# Supplementary Note: Stepwise Mutation of a Nanobody Against an Acyl-CoA Thioester Hydrolase

## The starting design and how it sits

The target is an acyl-CoA thioester hydrolase from Kurthia, possibly a single domain of it. The binder is a nanobody of 125 residues. Structures and outcomes alike are computed, not measured, and whether any of these designs really binds is unknown. Residues are numbered sequentially along each chain, not by an antibody scheme.

Target sequence: MLPAYIEDVQTWLADFYYFEDIKVRFCETDLFGHMNNTVPFIYFEQVRTAYMENSGLMAQELEPGVFGVPVMANLHCDYVQQAYYNDVLKVGVKIARIGRSSIDMHYVALKGQEIIFTGTSTVVQMNKNTGKSIAFNNEQLESLTGTVK

Starting nanobody: QVQLVESGGGSVQAGGSLRLSCAASGRTSSFHRMAWFRQAPGKERENVAVISLAIDFTYYAESVKGRFTISRDNAKNTVYLQMNSLKPEDTAVYYCAADSRRFASALEPESYDYWGQGTQVTVSS

In the starting model, all three binder loops meet the target. In CDR1, His32 touches target Tyr17 and Val148, while the Arg33 side chain hydrogen-bonds to the backbone of target Asp15. In CDR2, Ile55 covers Phe19 and Lys90, and Phe57 and Tyr59 lie over the helix around Gln10 to Ala14. CDR3 contributes most: Ser100 and Arg102 engage the segment from Ser143 to Val148, Phe103 rests against the strand Ile95 to Ile98, and Ala106 sits beside Ala14 and Asp15.

Each step below applies two mutations to the reference, meaning the best design so far.

## Step 1: Phe57Ile and Arg102Trp

Phe57, in CDR2, contacts target Gln10, Leu13 and Ala14. Arg102, in CDR3, touches Ser55 and Val148; its side chain hydrogen-bonds to the backbones of Ser55 and Ser143, and its own backbone bonds to Tyr17 and Gly146. The double mutant is inferior by the score, and the reference stays. Ile57 keeps only slight contact with Leu13 and Leu110. Trp102 touches Tyr17, Tyr51, Ser55 and Val148 but loses the side-chain hydrogen bonds. The smaller, non-aromatic residue at 57 probably contributes, though the pair cannot be separated.

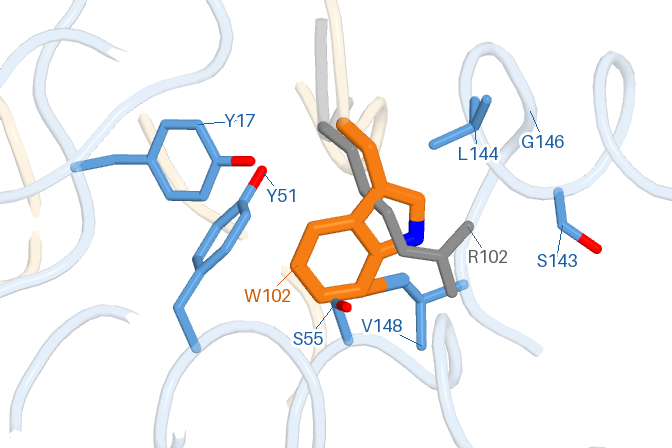
Close-up of Arg102Trp near target Tyr17, Tyr51, Ser55 and Gly146, with the old side chain in gray, the new one in orange and target residues in blue. Each close-up shows one of several predicted models, with close polar atoms joined by dashes; some don't hold up in repeat predictions, and the text doesn't count them.

## Step 2: Arg33Tyr and Tyr59Ser

Arg33 in CDR1 supplies the side-chain hydrogen bond to the backbone of Asp15. Tyr59 in CDR2 lies against target Gln10 and Thr11. Together the mutations are predicted to be severely damaging, so the reference is kept. The model does not settle on a trustworthy placement for the binder, and no new contacts can be read from it. Serine is much smaller than tyrosine and may leave Gln10 and Thr11 poorly covered, but this remains a guess.

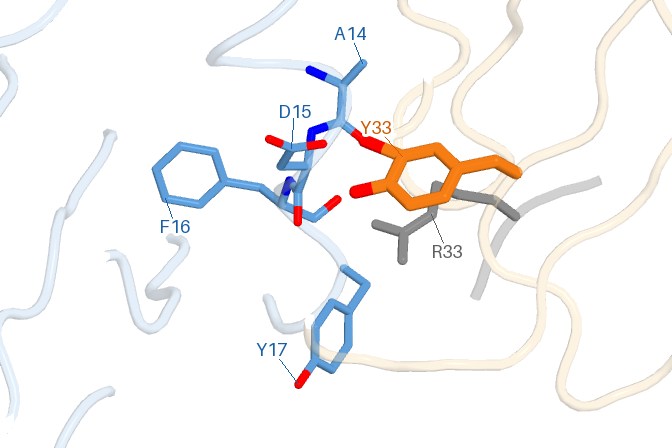
Close-up of Arg33Tyr near target Ala14, Asp15, Phe16 and Tyr17.

## Step 3: Ser100Leu and Ser105Asp

Both residues are in CDR3. Ser100 shares a backbone-to-backbone hydrogen bond with target Val148, and Ser105 makes only marginal contact with Asp15. The new pair is expected to be a weaker binder than the reference, which is retained. Leu100 keeps the backbone bond and adds contact with Thr147. Asp105, however, places a negative charge close to the negative charge of target Asp15, and that repulsion is the likeliest cost.

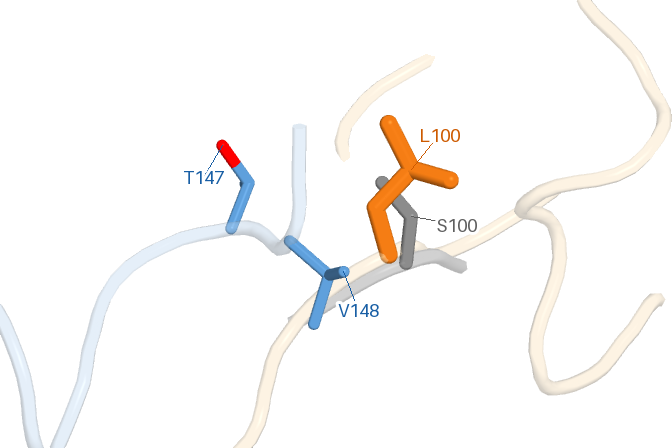
Close-up of Ser100Leu near target Thr147 and Val148.

## Step 4: Phe57Leu and Ala106Arg

Phe57 again starts from its contacts with Gln10, Leu13 and Ala14. Ala106, in CDR3, touches Ala14, and its backbone hydrogen-bonds to Asp15. Predicted affinity falls, and the reference is unchanged. Leu57 reaches only Leu13. Arg106 gains contact and a hydrogen bond with Thr11, but the earlier contacts of position 106 disappear. A plausible reading is that leucine covers the helix less fully than an aromatic ring, while the large arginine displaces a close fit; the two effects are not isolated.

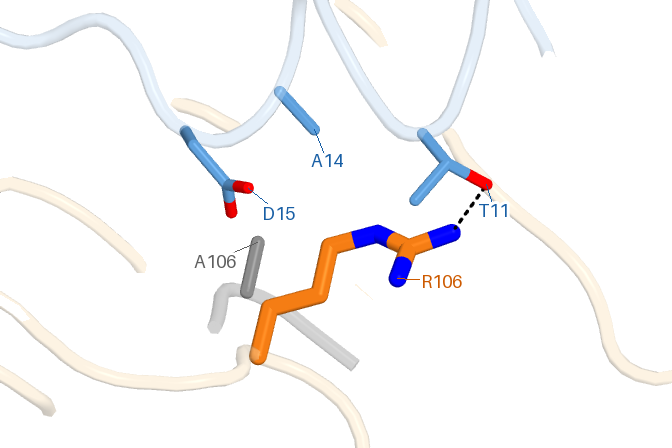
Close-up of Ala106Arg near target Thr11, Ala14 and Asp15.

## Step 5: Arg33Tyr and Leu107Ser

Arg33Tyr returns with a different partner: Leu107, a CDR3 residue resting on target Thr11. By the score this design is inferior, and it is not carried forward. Here Tyr33 is placed clearly, touching Ala14, Asp15 and Tyr17 and keeping a side-chain hydrogen bond to the backbone of Asp15. Ser107 has no lasting contact with the target. Exchanging an apolar side chain for a small polar one may account for part of the loss.

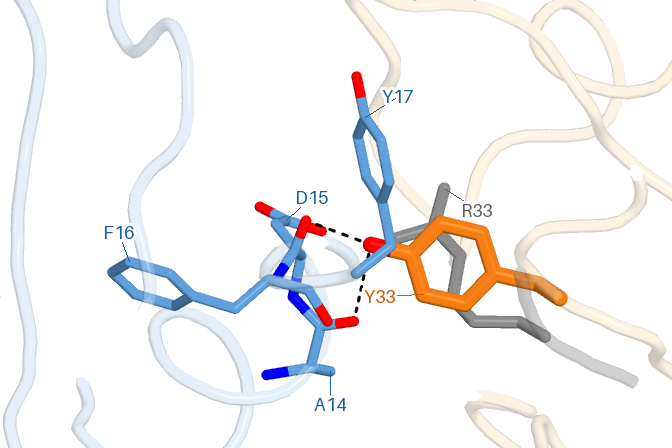
Close-up of Arg33Tyr near target Ala14, Asp15, Phe16 and Tyr17.

## Step 6: His32Asn and Phe103Tyr

His32 in CDR1 touches Tyr17 and Val148. Phe103 in CDR3 contacts the target strand Ile95, Ala96, Arg97 and Ile98, plus Thr145. The double mutant is superior by the score and becomes the new reference. Asn32 retains Tyr17 but gives up Val148, while Tyr103 reproduces every contact of the phenylalanine. The contacts therefore do not explain the gain, and neither mutation can claim it alone.

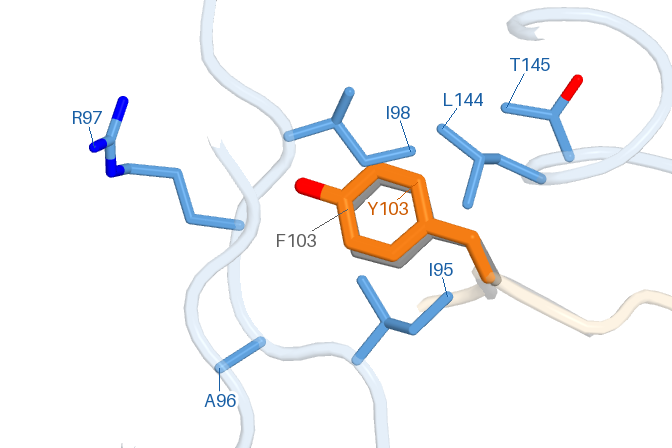
Close-up of Phe103Tyr near target Ile95, Ala96, Arg97, Ile98 and Thr145.

## Step 7: Phe57Tyr and Arg101Trp

Phe57 still covers Gln10, Leu13 and Ala14. Arg101, in CDR3, only grazes the target between Thr145 and Val148, and Tyr17. The pair is expected to reduce affinity greatly, leaving the reference in place. Yet Tyr57 keeps Leu13 and Ala14 and gains a side-chain hydrogen bond to the backbone of Gln10, and Trp101 makes fuller contact with Thr145, Gly146 and Thr147. The listed contacts do not account for so large a drop.

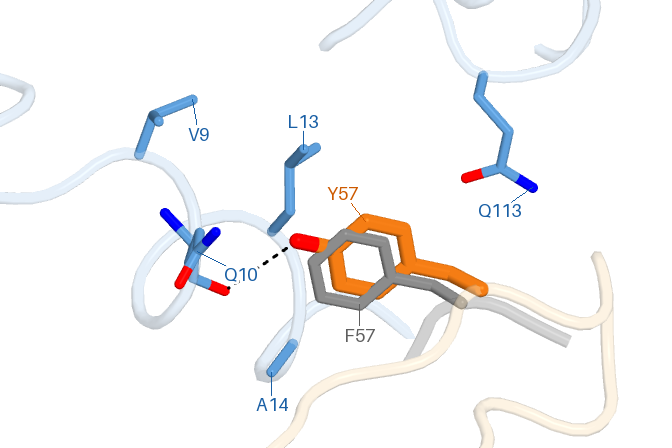
Close-up of Phe57Tyr near target Gln10, Leu13 and Ala14.

## Step 8: Tyr103Phe and Ala106Met

Tyr103 goes back to phenylalanine from its place against the strand and Thr145. Ala106, beside Ala14 with its backbone bonded to Asp15, becomes methionine. This combination is far inferior by the score and is discarded. Phe103 holds the same contacts as Tyr103, and Met106 keeps those of alanine while adding Thr11. Contacts alone again say little; the larger side chain at 106 may simply be hard to accommodate.

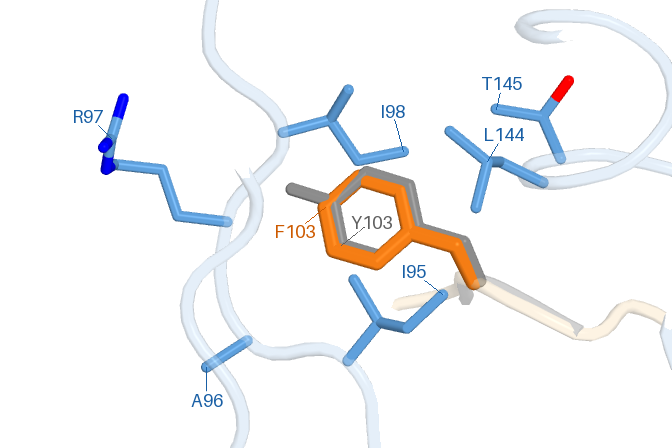
Close-up of Tyr103Phe near target Ile95, Ala96, Arg97, Ile98 and Thr145.

## Step 9: Phe57Tyr and Ser105Arg

Phe57Tyr is tried again at the helix contact, now beside a mutation of Ser105, which lies at the edge of Asp15. The change is predicted to be advantageous, and this design becomes the reference. Tyr57 again hydrogen-bonds to the backbone of Gln10, Arg105 forms a salt bridge with Asp15, and framework Lys65 gains a hydrogen bond to Gln10. Opposite charges at 105 and Asp15 offer a simple rationale, although Tyr57 may share in the gain. Since Tyr57 makes the same contacts as in Step 7, Trp101 looks the likelier culprit there.

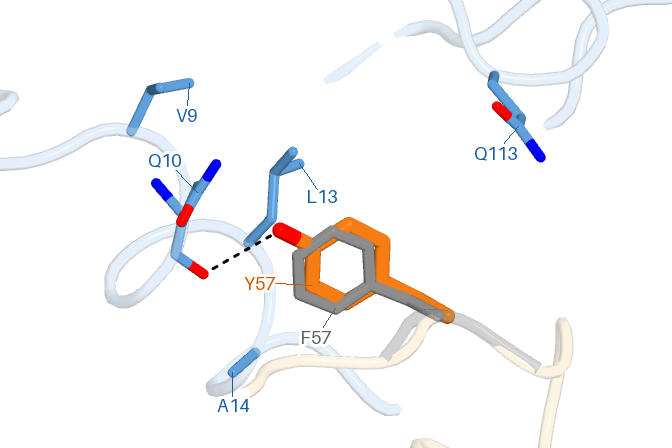
Close-up of Phe57Tyr near target Gln10, Leu13 and Ala14.

## Step 10: Arg101Tyr and Ala104Tyr

Arg101 has its loose contacts around Thr145 to Val148, and Ala104, also in CDR3, is only marginally near Asp15. Predicted affinity falls steeply, and the reference stands. Tyr101 rests on Gly146 and Thr147, while Tyr104 adds almost nothing. Elsewhere, Arg33 loses its hydrogen bond to the backbone of Ala14, and Arg102 loses its bond to the backbone of Ser55 and its contact with Thr147. Two bulky rings may disturb the neighboring residues.

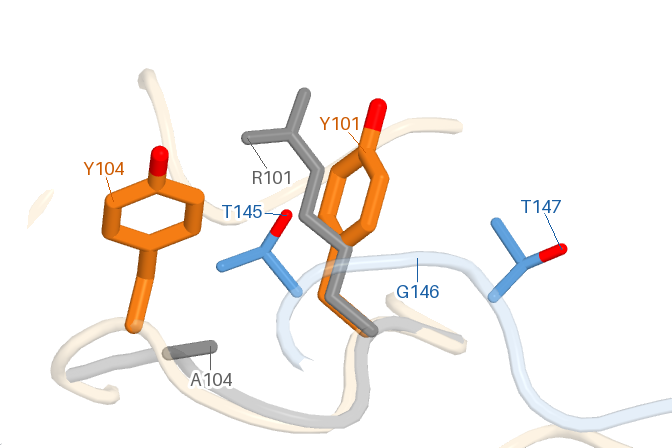
Close-up of Arg101Tyr and Ala104Tyr near target Thr145, Gly146 and Thr147.

## Step 11: Ser52Val and Leu107Val

The Ser52 side chain, in CDR2, hydrogen-bonds to the backbone of target Phe16. Leu107 touches Thr11. The double mutant is expected to be a stronger binder and takes over as the reference. Val52 gives up the hydrogen bond and lies against Ala14, Val107 keeps only a trace of contact with Thr11, and the Arg102 backbone gains a hydrogen bond to Tyr51. Apolar valine next to apolar Ala14 is a reasonable explanation, but the two mutations are not tested apart.

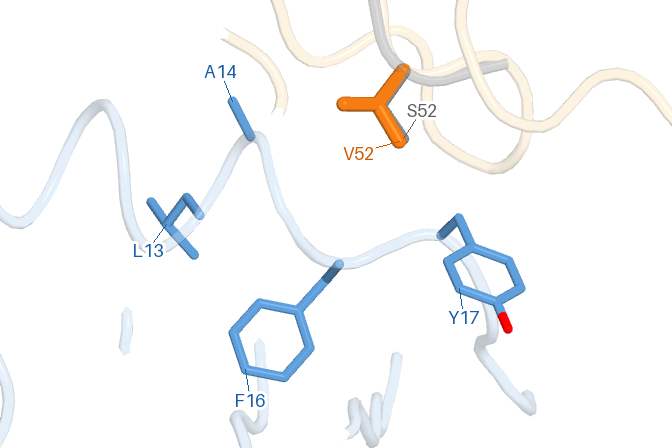
Close-up of Ser52Val near target Leu13, Ala14, Phe16 and Tyr17.

## Step 12: Tyr103Thr and Ala106Asp

Tyr103 spans the strand from Ile95 to Ile98 and Thr145; Ala106 sits by Ala14 and Asp15. Their replacement is predicted to be highly damaging, and the reference is kept. Thr103 touches only Ile95. Asp106 keeps its backbone bond to Asp15 but loses Ala14. Arg33 gains a salt bridge with Asp15, evidently without making up the deficit, while Tyr57 loses its bond to Gln10. The small threonine probably leaves much of the strand uncovered.

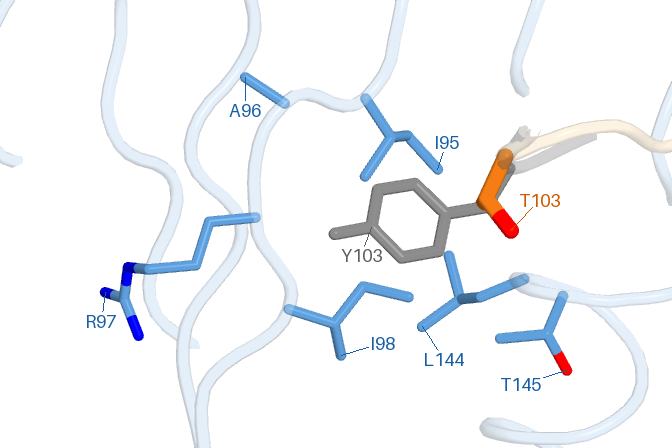
Close-up of Tyr103Thr near target Ile95, Ala96, Arg97, Ile98 and Thr145.

## Step 13: Arg105Gln and Asp113Gly

In the current reference model, Arg105 has only faint contact with Asp15 and Ala96, without the salt bridge seen when it was introduced. Asp113, at the end of CDR3, has no steady contact with the target. The pair is predicted to be tolerated, with no meaningful change, and the reference remains. Gln105 stays marginally near Asp15, Gly113 touches nothing, and Ser100 loses contact with Thr147. With so little contact at either position, a neutral result is unsurprising.

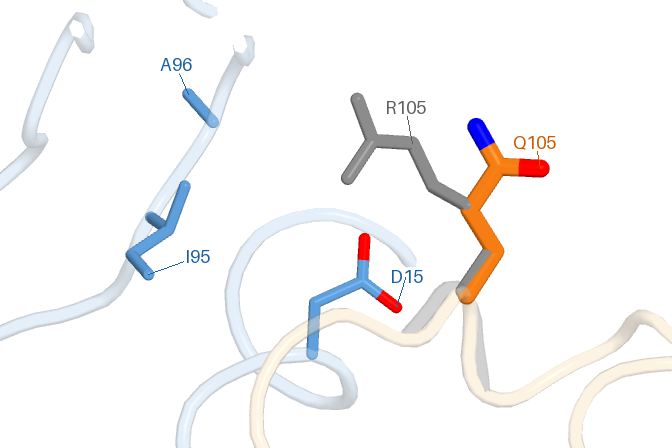
Close-up of Arg105Gln near target Asp15, Ile95 and Ala96.

## Step 14: Ser100Gly and Arg101Met

Ser100 touches Thr147 and shares its backbone bond with Val148; Arg101 has the same loose contacts as before. The result is inferior by the score, so the reference holds. Gly100 is left with faint contact and no listed backbone bond, and Met101 contacts the target no better than arginine. Arg102 loses hydrogen bonds to Tyr51 and Thr147. A regained salt bridge between Arg105 and Asp15 does not offset this. Flexible glycine may loosen the loop.

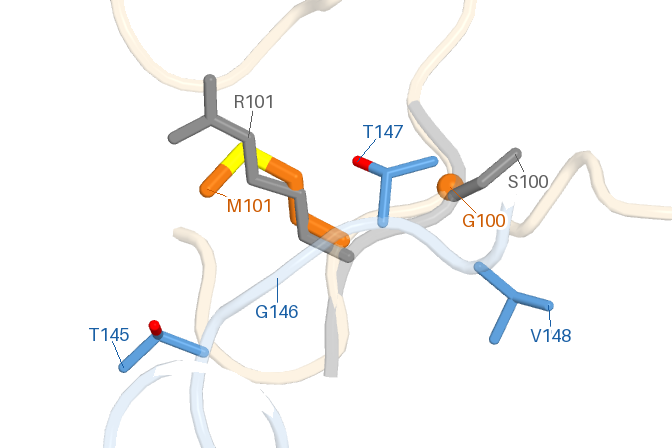
Close-up of Ser100Gly and Arg101Met near target Thr145, Gly146, Thr147 and Val148.

## Step 15: Arg33His and Tyr57Phe

The Arg33 side chain now hydrogen-bonds to the backbones of Ala14 and Asp15, and that of Tyr57 to the backbone of Gln10. Predicted affinity is essentially level with the reference, which is not replaced. His33 bonds to the backbones of Ala14 and Phe16 and touches Tyr17. Phe57 keeps its contact with Gln10, Leu13 and Ala14 but not the hydrogen bond, and Lys65 also releases Gln10. Histidine's ability to hydrogen-bond may help preserve the balance.

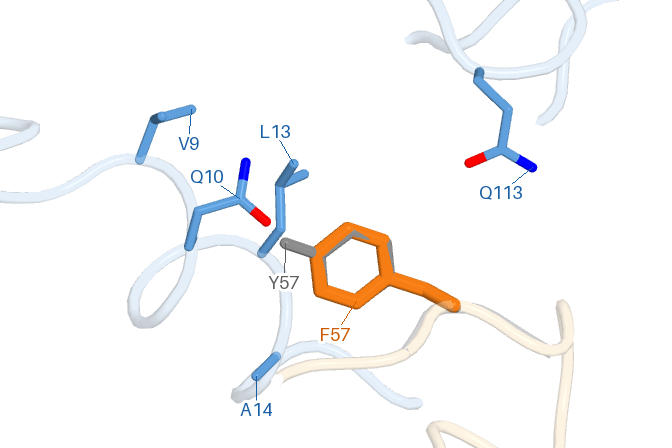
Close-up of Tyr57Phe near target Gln10, Leu13 and Ala14.

## Step 16: Ser100Asp and Arg102Ile

Ser100 retains its Thr147 contact and Val148 backbone bond. Arg102 touches Ser55, Thr147 and Val148, with side-chain hydrogen bonds to the backbones of Ser143 and Thr147 and backbone bonds to Tyr17, Tyr51 and Gly146. By the score the double mutant matches the reference, so nothing is carried forward. Asp100 preserves both interactions. Ile102 loses the side-chain bonds but keeps all the backbone ones and adds contact with Gly146, which may be why the exchange costs so little.

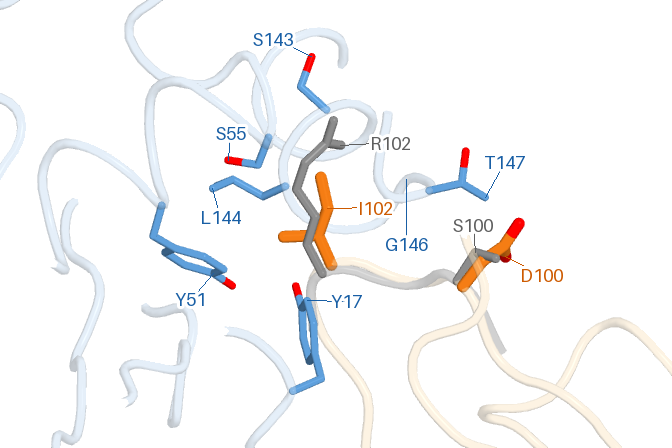
Close-up of Ser100Asp and Arg102Ile near target Tyr17, Tyr51, Ser55, Ser143 and Gly146.

## The final design

The best design is the one reached at Step 11. It carries His32Asn, Ser52Val, Phe57Tyr, Phe103Tyr, Ser105Arg and Leu107Val, is far superior to the start by the score, and has a confidently modelled interface.

Final nanobody: QVQLVESGGGSVQAGGSLRLSCAASGRTSSFNRMAWFRQAPGKERENVAVIVLAIDYTYYAESVKGRFTISRDNAKNTVYLQMNSLKPEDTAVYYCAADSRRYARAVEPESYDYWGQGTQVTVSS

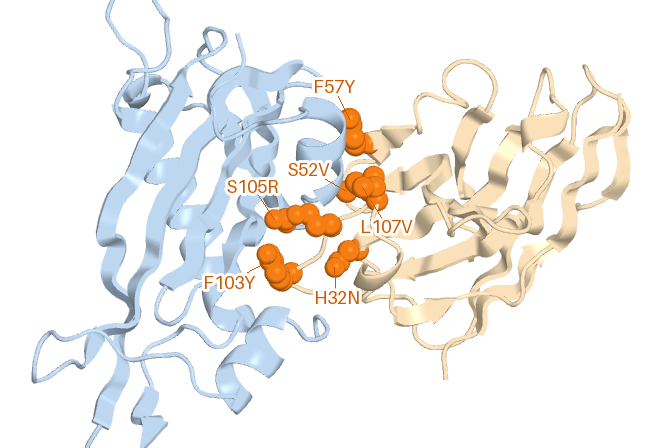
The whole final complex, with the target in pale blue, the binder in pale orange and the side chains that differ from the start as orange spheres.

## What this target wants from a binder

The predictions favor a broad aromatic residue at 103 against the strand Ile95 to Ile98. Tyrosine appears in the best design, and phenylalanine makes the same contacts, but threonine loses most of them. Position 57 likewise favors an aromatic side chain over Gln10, Leu13 and Ala14, since isoleucine and leucine both appear in weaker pairs.

Near Asp15, the computed results favor arginine or neutral glutamine at 105 and speak against aspartate. Position 106 seems to want a small residue: arginine, methionine and aspartate all accompany losses. At 33, a side chain that hydrogen-bonds to the target's backbone looks useful; arginine and histidine fare better than tyrosine, though partner mutations cloud that comparison.

Along Ser143 to Val148, backbone hydrogen bonds from 100 and 102 appear to matter more than the exact side chain, as aspartate at 100 and isoleucine at 102 are tolerated together. Glycine at 100 and tryptophan at 102 occur in weaker designs. Arginine is best left at 101, where tryptophan, tyrosine and methionine all coincide with losses, even when contact increases. Valine at 52, beside Ala14, and at 107 is favored only as a pair. Because every step changes two residues, these lessons are predicted tendencies, not isolated effects.